Designing a minibinder against transcription elongation factor GreA

The target is GreA from an unclassified Chloroflexota bacterium, possibly a single domain of it: MTAELDELTRVKRPEVVARIKTAREHGDLKENAEYHAAREEQSFLEGRVQALEDRIRRAVVADETATGRVLIGSTVKVETGGDEVTYTIVGSAEANPAAGRLSSASPVGAALLGALPGAEVEVRTPRGPVRYRVLAVD

The starting binder is a helical protein of 94 residues: SKAREEKEKENLKEFLKILKKIFKEFRKKFKKEDPGQVKIVDEFKKELEKAGKKRDLKKFEKIFKKYKKRLKGKLAEILFDVVNALIERNFYLA

Predicted structure:
Amino acid sequence: MTAELDELTRVKRPEVVARIKTAREHGDLKENAEYHAAREEQSFLEGRVQALEDRIRRAVVADETATGRVLIGSTVKVETGGDEVTYTIVGSAEANPAAGRLSSASPVGAALLGALPGAEVEVRTPRGPVRYRVLAVD
Amino acid sequence: SKAREEKEKENLKEFLKILKKIFKEFRKKFKKEDPGQVKIVDEFKKELEKAGKKRDLKKFEKIFKKYKKRLKGKLAEILFDVVNALIERNFYLA
């Protein structure tokens, strides 16, 4: 994917630009078949470049989320004490447990970071251990 | 960061305020129903306040282990549940 983008931008784009310049020098610019063909190829090439750049950008984002692990910003569904609870993992300043926003620095938030669906984490509280089973990570 | 420190300060103020209200109500109930344990209830509150001010989560666990042996009865169990819920909200989830 990156190699194809490099070829398109380093090799093919300059070639198409050169063909457009050559067609203009023949003196019959807008009706010249070579000029129109070059312009069409340039438009197609720029569309391919943008599509590849978008695919690379999406692949980078998907790679981070495709690990399937809990990260800051993740929405996590857990089972605890027989109940299903949904948390969004946030920074400490944005934490609001009543609204489902769980601090990444809190004991429960920290224990969930890096967990995969199906994982169980245990947090010791004053009344004893509390288990959280990760059901889904989004 | 200043935002995180300010959030932690607000969190602690809320914890101490609610803890005080909880112990005011439970102290009244103990005084009426089981006066022999009132001194122990007062000690429990003091240790929780100290642990909260230091944000010492392991100390909360030790305090509960200690006072579960010293405070007995249904009223004590309810007190432990209410205080635990407050600690979890303010220190284990926030």
């Amino acid at each position: 994917m990156t190699a194809e983008l490099d070829e398109l931008t380093r090799v093919k784009r300059p070639e198409v630009v050169a063909r457009i310049k050559t067609a203009r020098e023949h003196g019959d610019l807008k009706e010249n078949a070579e000029y129109h063909a070059a312009r069409e190829e340039q438009s197609f090439l720029e569309g391919r470049v943008q599509a590849l750049e978008d695919r690379i950008r999406r692949a980078v984002v998907a790679d981070e989320t495709a690990t399937g692990r809990v990260l800051i910003g993740s929405t996590v569904k857990v089972e605890t004490g027989g109940d299903e609870v949904t948390y969004t993992i946030v920074g400490s300043a944005e934490a609001n447990p009543a609204a489902g926003r769980l601090s990444s620095a809190s004991p429960v938030g920290a224990a969930l970071l890096g967990a995969l669906p199906g994982a169980e984490v245990e947090v010791r509280t004053p009344r004893g251990p509390v288990r959280y089973r990760v059901l889904a990570v989004d | 960061s200043k935002a995180r420190e300010e959030k932690e300060k607000e969190n602690l103020k809320e914890f101490l305020k609610i803890l005080k209200k909880i112990f005011k109500e439970f102290r009244k109930k103990f005084k009426k129903e089981d006066p022999g344990q009132v001194k122990i209830v007062d000690e429990f509150k003091k240790e929780l306040e100290k642990a909260g001010k230091k944000r010492d989560l392991k100390k909360f666990e030790k305090i509960f282990k200690k006072y579960k042996k010293r405070l007995k009865g249904k009223l004590a169990e309810i007190l432990f549940d209410v205080v635990n819920a407050l600690i979890e909200r303010n220190f284990y989830l926030a």

The site combines a strand and loop of the target, running from Val123 to Arg127, with a largely nonpolar patch around Pro97, Leu102, Pro107 and Val108. The binder meets it mainly through its third and fourth helices and its C-terminal tail. All structures and outcomes here are computed predictions, not measurements. Each mutant is made from the current lead, initially the starting binder, and compared with it.

N84Y changes an asparagine in helix 4 that lies against target Arg127 and hydrogen bonds to its backbone. Predicted affinity decreases. The mutant cannot be placed reliably on the target, so its contacts are unknown, but a bulky ring probably cannot reproduce the small amide's bond.

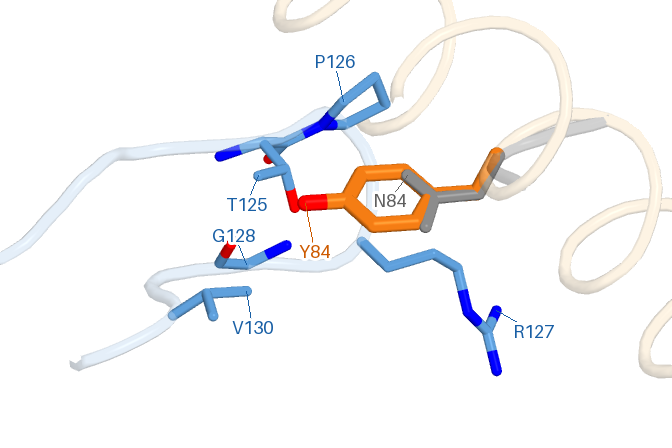
N84Y near target Thr125, Pro126 and Arg127, with the old side chain gray, the new one orange and target residues blue. Each close-up shows one of several predicted models, with close polar atoms joined by dashes; only those that persist from model to model count as bonds in the text.

Y92E replaces a tyrosine at the end of helix 4 that rests on target Pro107, Val123, Thr125 and Pro126, while its backbone bonds to Ser106 and Val108. The mutant ranks lower, with no dependable binding geometry. A carboxylate is likely a poor substitute for a ring on this mostly nonpolar surface.

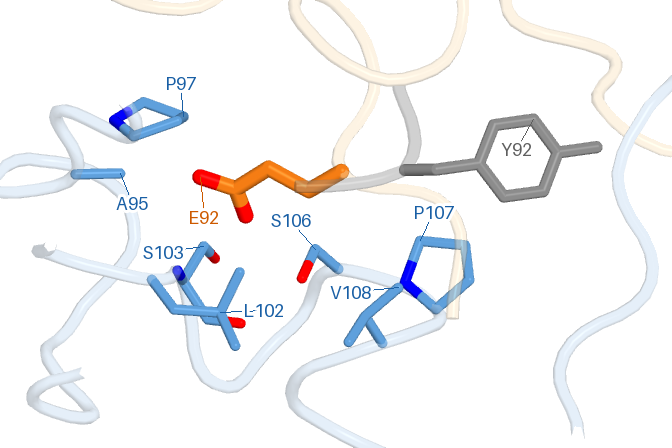
Y92E near target Ser106, Pro107 and Val108.

F80N and L93I come together. Phe80, in helix 4, grazes target Arg127. Leu93, in the tail, contacts target Tyr87, Pro97, Leu102 and Val108 and pairs backbones with Ser103. Predicted affinity decreases, and the placement is uncertain. Isoleucine's branching may fit the patch badly, though either change could be responsible.

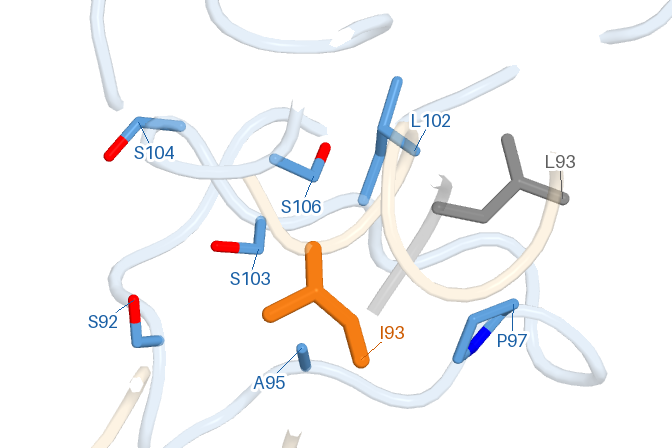
L93I near target Pro97, Leu102 and Ser103.

E77A alters a helix 4 glutamate that forms a salt bridge with target Arg127. This ranks lower. No trustworthy complex emerges, but alanine cannot pair with arginine, which suggests that the charge matters.

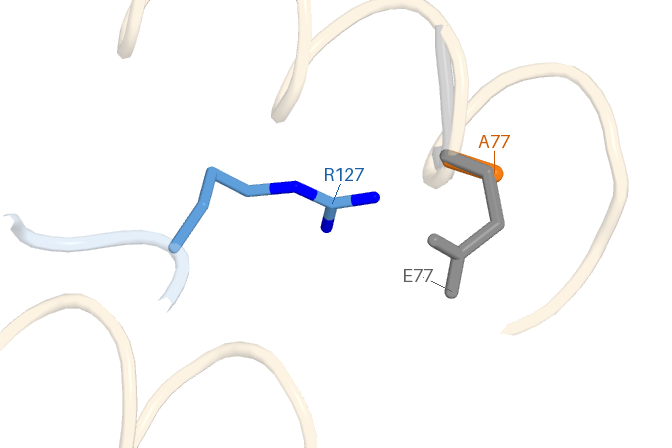
E77A with target Arg127.

F64E and F91M replace Phe64 in helix 3, which sits against target Pro126 and Arg127, and Phe91 in helix 4, which brushes target Pro107. The pair decreases predicted affinity and leaves the binding mode unresolved. Losing the more engaged ring, Phe64, is a plausible cause, although it is not tested alone.

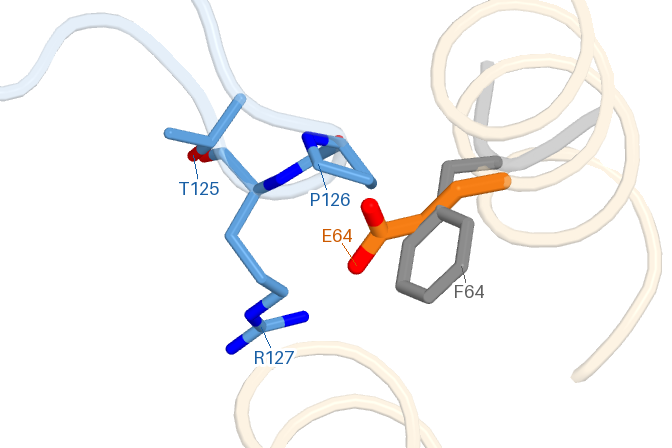
F64E near target Thr125, Pro126 and Arg127.

Y92T returns to the binder tyrosine that spans target Pro107 and Pro126. Threonine ranks lower and gives no reliable pose. Since a charged and a small neutral replacement both lose ground, the broad aromatic surface seems to be what counts.

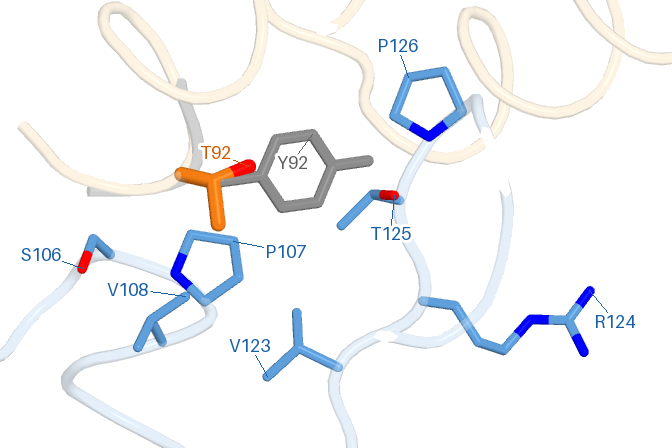
Y92T near target Pro107, Val123, Thr125 and Pro126.

N84L and E88I make helix 4 more hydrophobic where Asn84 bonds to the backbone of target Arg127 and Glu88 leans on target Thr125. Predicted affinity decreases, and the new contacts cannot be read with confidence. Leucine lacks the amide, as tyrosine did, but Ile88 may share the blame.

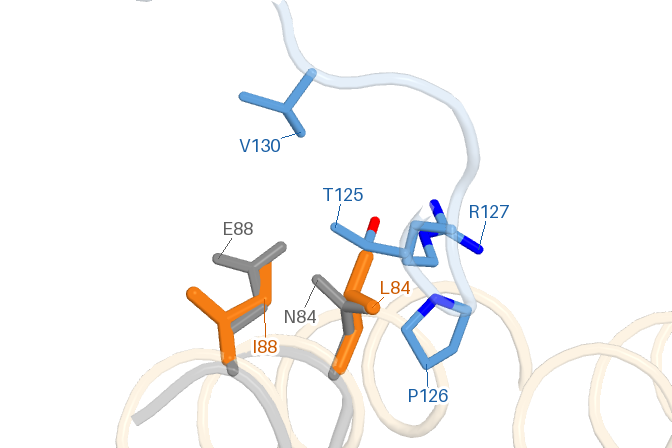
N84L and E88I near target Thr125, Pro126 and Arg127.

K68L changes a helix 3 lysine whose positive charge lies close to that of target Arg127. The ranking is essentially unchanged, and the starting binder remains the current lead. The pose shifts, and Leu68 only skims the arginine. Removing the like charge is apparently not enough.

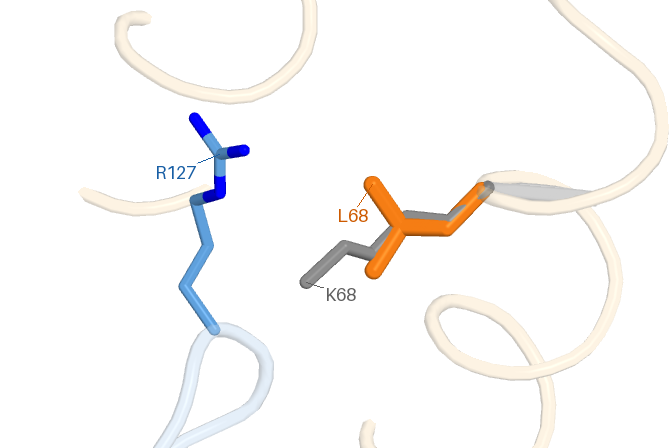
K68L with target Arg127.

F60Y adds a hydroxyl to a helix 3 ring that just reaches target Pro126, while E88A shortens the side chain resting on target Thr125. The combination ranks lower. Its geometry is uncertain, so lost packing and an awkward hydroxyl both remain possible explanations.

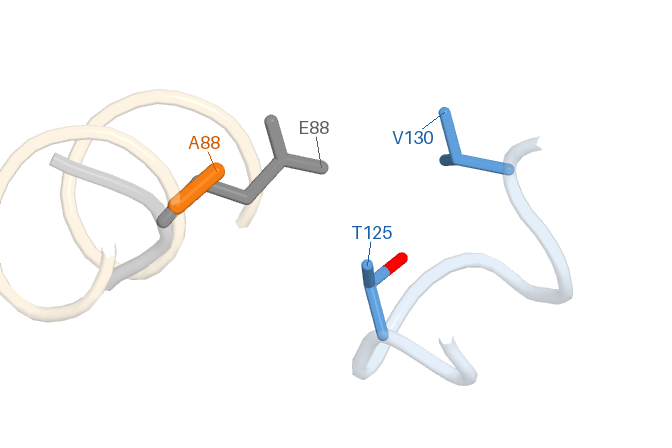
E88A near target Thr125 and Val130.

K68E reverses the charge of the binder lysine beside target Arg127. Predicted affinity increases greatly, and this mutant becomes the current lead. Glu68 forms a salt bridge with the arginine, joining binder Glu77 and Asp81. Because neutral leucine made little difference here, the gain probably comes from adding attraction more than from relieving repulsion.

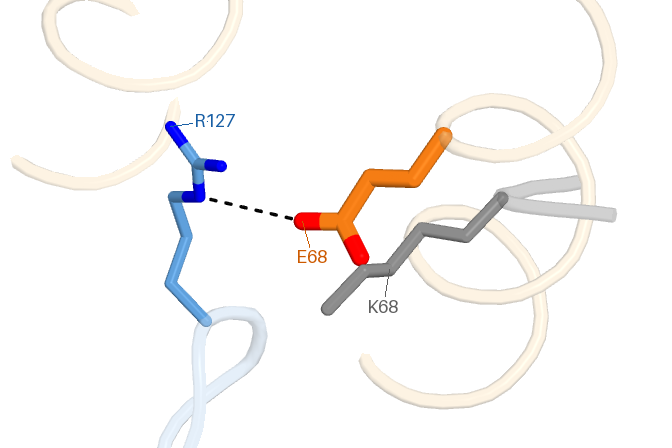
K68E with target Arg127.

D34A, in a binder loop, and V82T, in helix 4, change residues with no persistent target contact. The mutant ranks higher, and both changes are carried forward. Neither new residue steadily touches the target, so the contacts do not explain the gain.

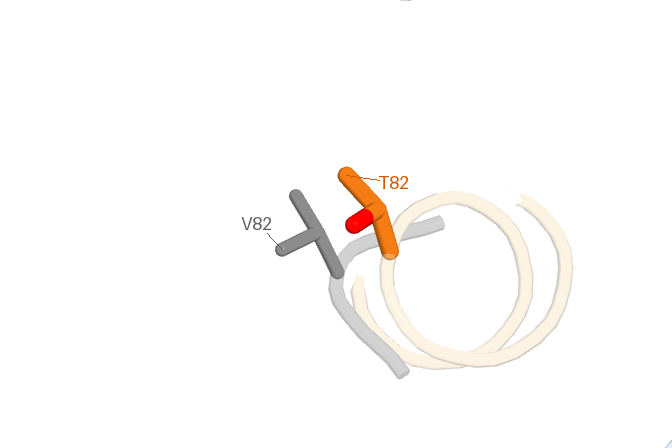
V82T, with no target residue close enough to be drawn.

R89E reverses a helix 4 charge at the edge of target Pro97. It comes with L93Y, at the leucine that now contacts target Pro97, Leu102 and Val108 and bonds through its backbone to Ser103 and Ser106. Predicted affinity decreases sharply. Tyr93 keeps those contacts and adds a hydrogen bond to target Tyr132, Glu89 grazes target Pro97 and Ala98, and binder Asn84 gains contact with target Pro126. Nothing here clearly accounts for the loss, though the larger polar ring or the new charge may carry a cost. An extra hydrogen bond does not guarantee improvement.

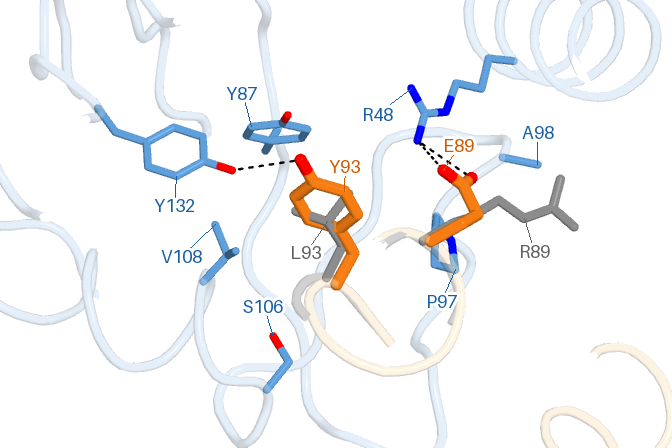
L93Y and R89E near target Tyr87, Pro97, Ala98, Val108 and Tyr132.

E61V replaces a helix 3 glutamate paired with target Arg124, and L93F enlarges the leucine on the nonpolar patch. This mutant ranks lower. Val61 only brushes target Arg124, Thr125 and Pro126. Phe93 keeps the patch and reaches target Tyr87 but loses the bond to Ser106, while binder Tyr92 gains a bond to the backbone of target Arg124. The lost salt bridge and hydrogen bond may outweigh these additions.

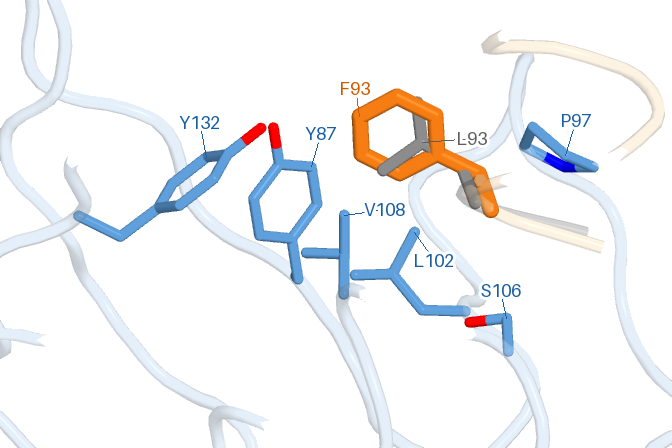
L93F near target Tyr87, Pro97, Leu102 and Val108.

E88M and R89M replace neighboring charges in helix 4, where Glu88 lies on target Thr125 and Arg89 scarcely meets target Pro97. Predicted affinity increases, and both changes enter the current lead. In a shifted pose, Met88 retains Thr125 and Met89 settles against Pro97. Binder Glu61 gains packing on target Arg124, while binder Tyr92 loses target Val123. Flexible nonpolar chains may follow this surface well, and the isoleucine and alanine tried at 88 have less reach, but none of these changes is tested alone.

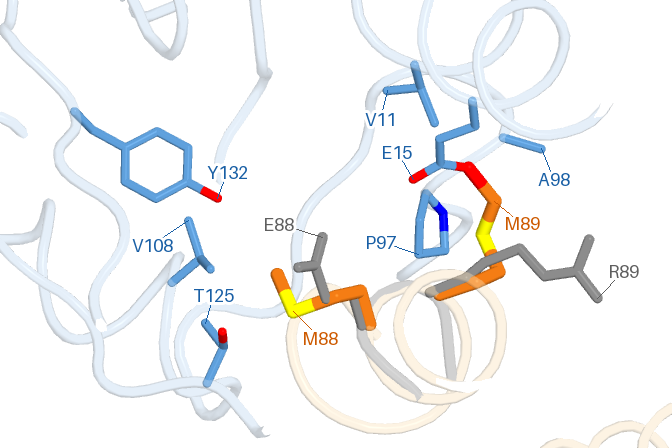
R89M and E88M near target Pro97, Ala98, Val108 and Thr125.

L75R puts a charge in place of a helix 4 leucine that makes no lasting contact with the target. The result ranks lower. The pose moves, yet Arg75 finds no steady partner either, so any effect is presumably indirect.

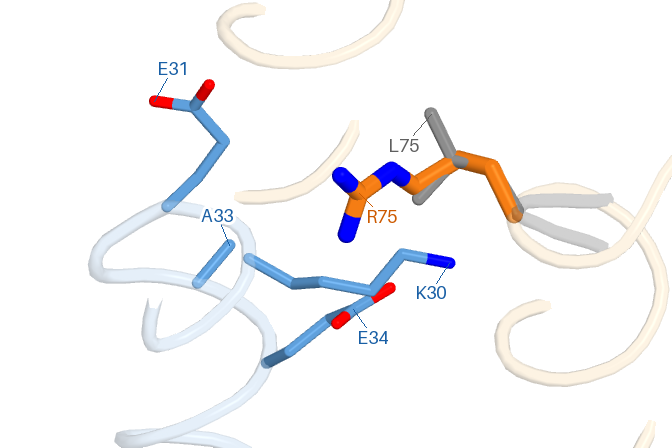
L75R with target Lys30, Glu31, Ala33 and Glu34.

L57K and A94H alter Leu57 in helix 3, which touches target Pro107, and the terminal Ala94, which touches target Pro97. A large decrease in predicted affinity follows, with no credible placement of the binder. The proline rings probably prefer nonpolar neighbors, although the two effects cannot be separated.

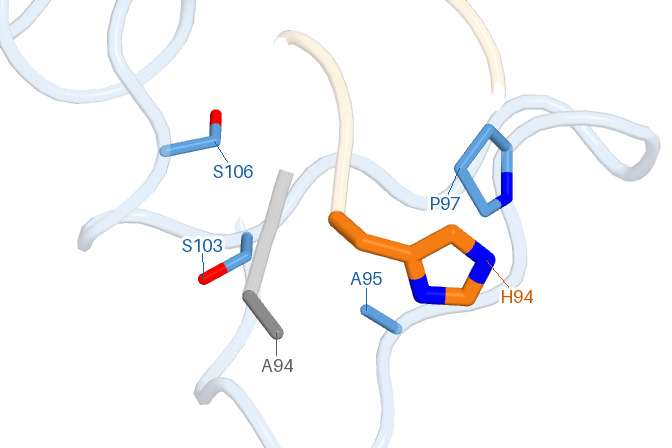
A94H near target Ala95, Pro97, Ser103 and Ser106.

F64H and E77L change the binder ring lying on target Pro126 and Arg127 and a glutamate paired with that arginine. The mutant ranks far lower. His64 keeps the ring's contacts, but Leu77 disengages and the pose shifts. Arg127 also loses its salt bridge with binder Glu68, its packing with Phe80 and its backbone bond with Asn84, while binder Glu61 gains contact with target Pro126. This suggests that the interactions around the arginine depend on one another.

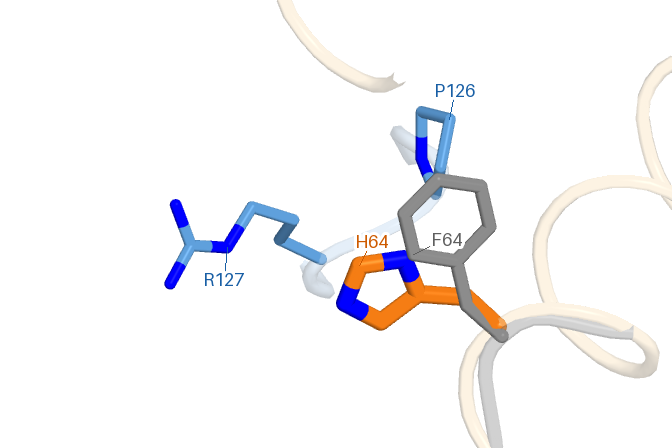
F64H near target Pro126 and Arg127.

The best design overall carries D34A, K68E, V82T, E88M and R89M, ranks far higher than the start and has a confidently predicted interface: SKAREEKEKENLKEFLKILKKIFKEFRKKFKKEAPGQVKIVDEFKKELEKAGKKRDLKKFEKIFKKYEKRLKGKLAEILFDTVNALIMMNFYLA

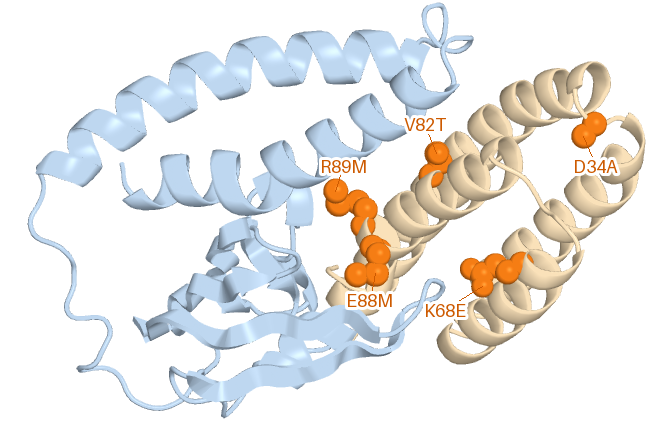
The final complex, with the target pale blue, the binder pale orange and the side chains that differ from the start as orange spheres.

The predictions favor a binder that surrounds target Arg127 with acidic side chains at positions 68, 77 and 81, with the clearest evidence for Glu68 and Glu77. They also favor a small amide at binder position 84 to bond with that arginine's backbone. In the best design, binder Phe60, Phe64, Phe80 and Ile87 supply nonpolar packing around target Pro126 and Arg127, and binder Glu61 pairs with target Arg124.

Across the rest of the site, the predictions favor an aromatic residue at binder position 92 and, on the evidence of paired changes, leucines at 57 and 93, methionines at 88 and 89, and a small residue at 94. They weigh against a positive charge beside target Arg127, removal of its polar partners, a small or charged replacement for binder Tyr92 and, less certainly, bulkier residues in the binder's tail or charges against target Pro97 and Pro107.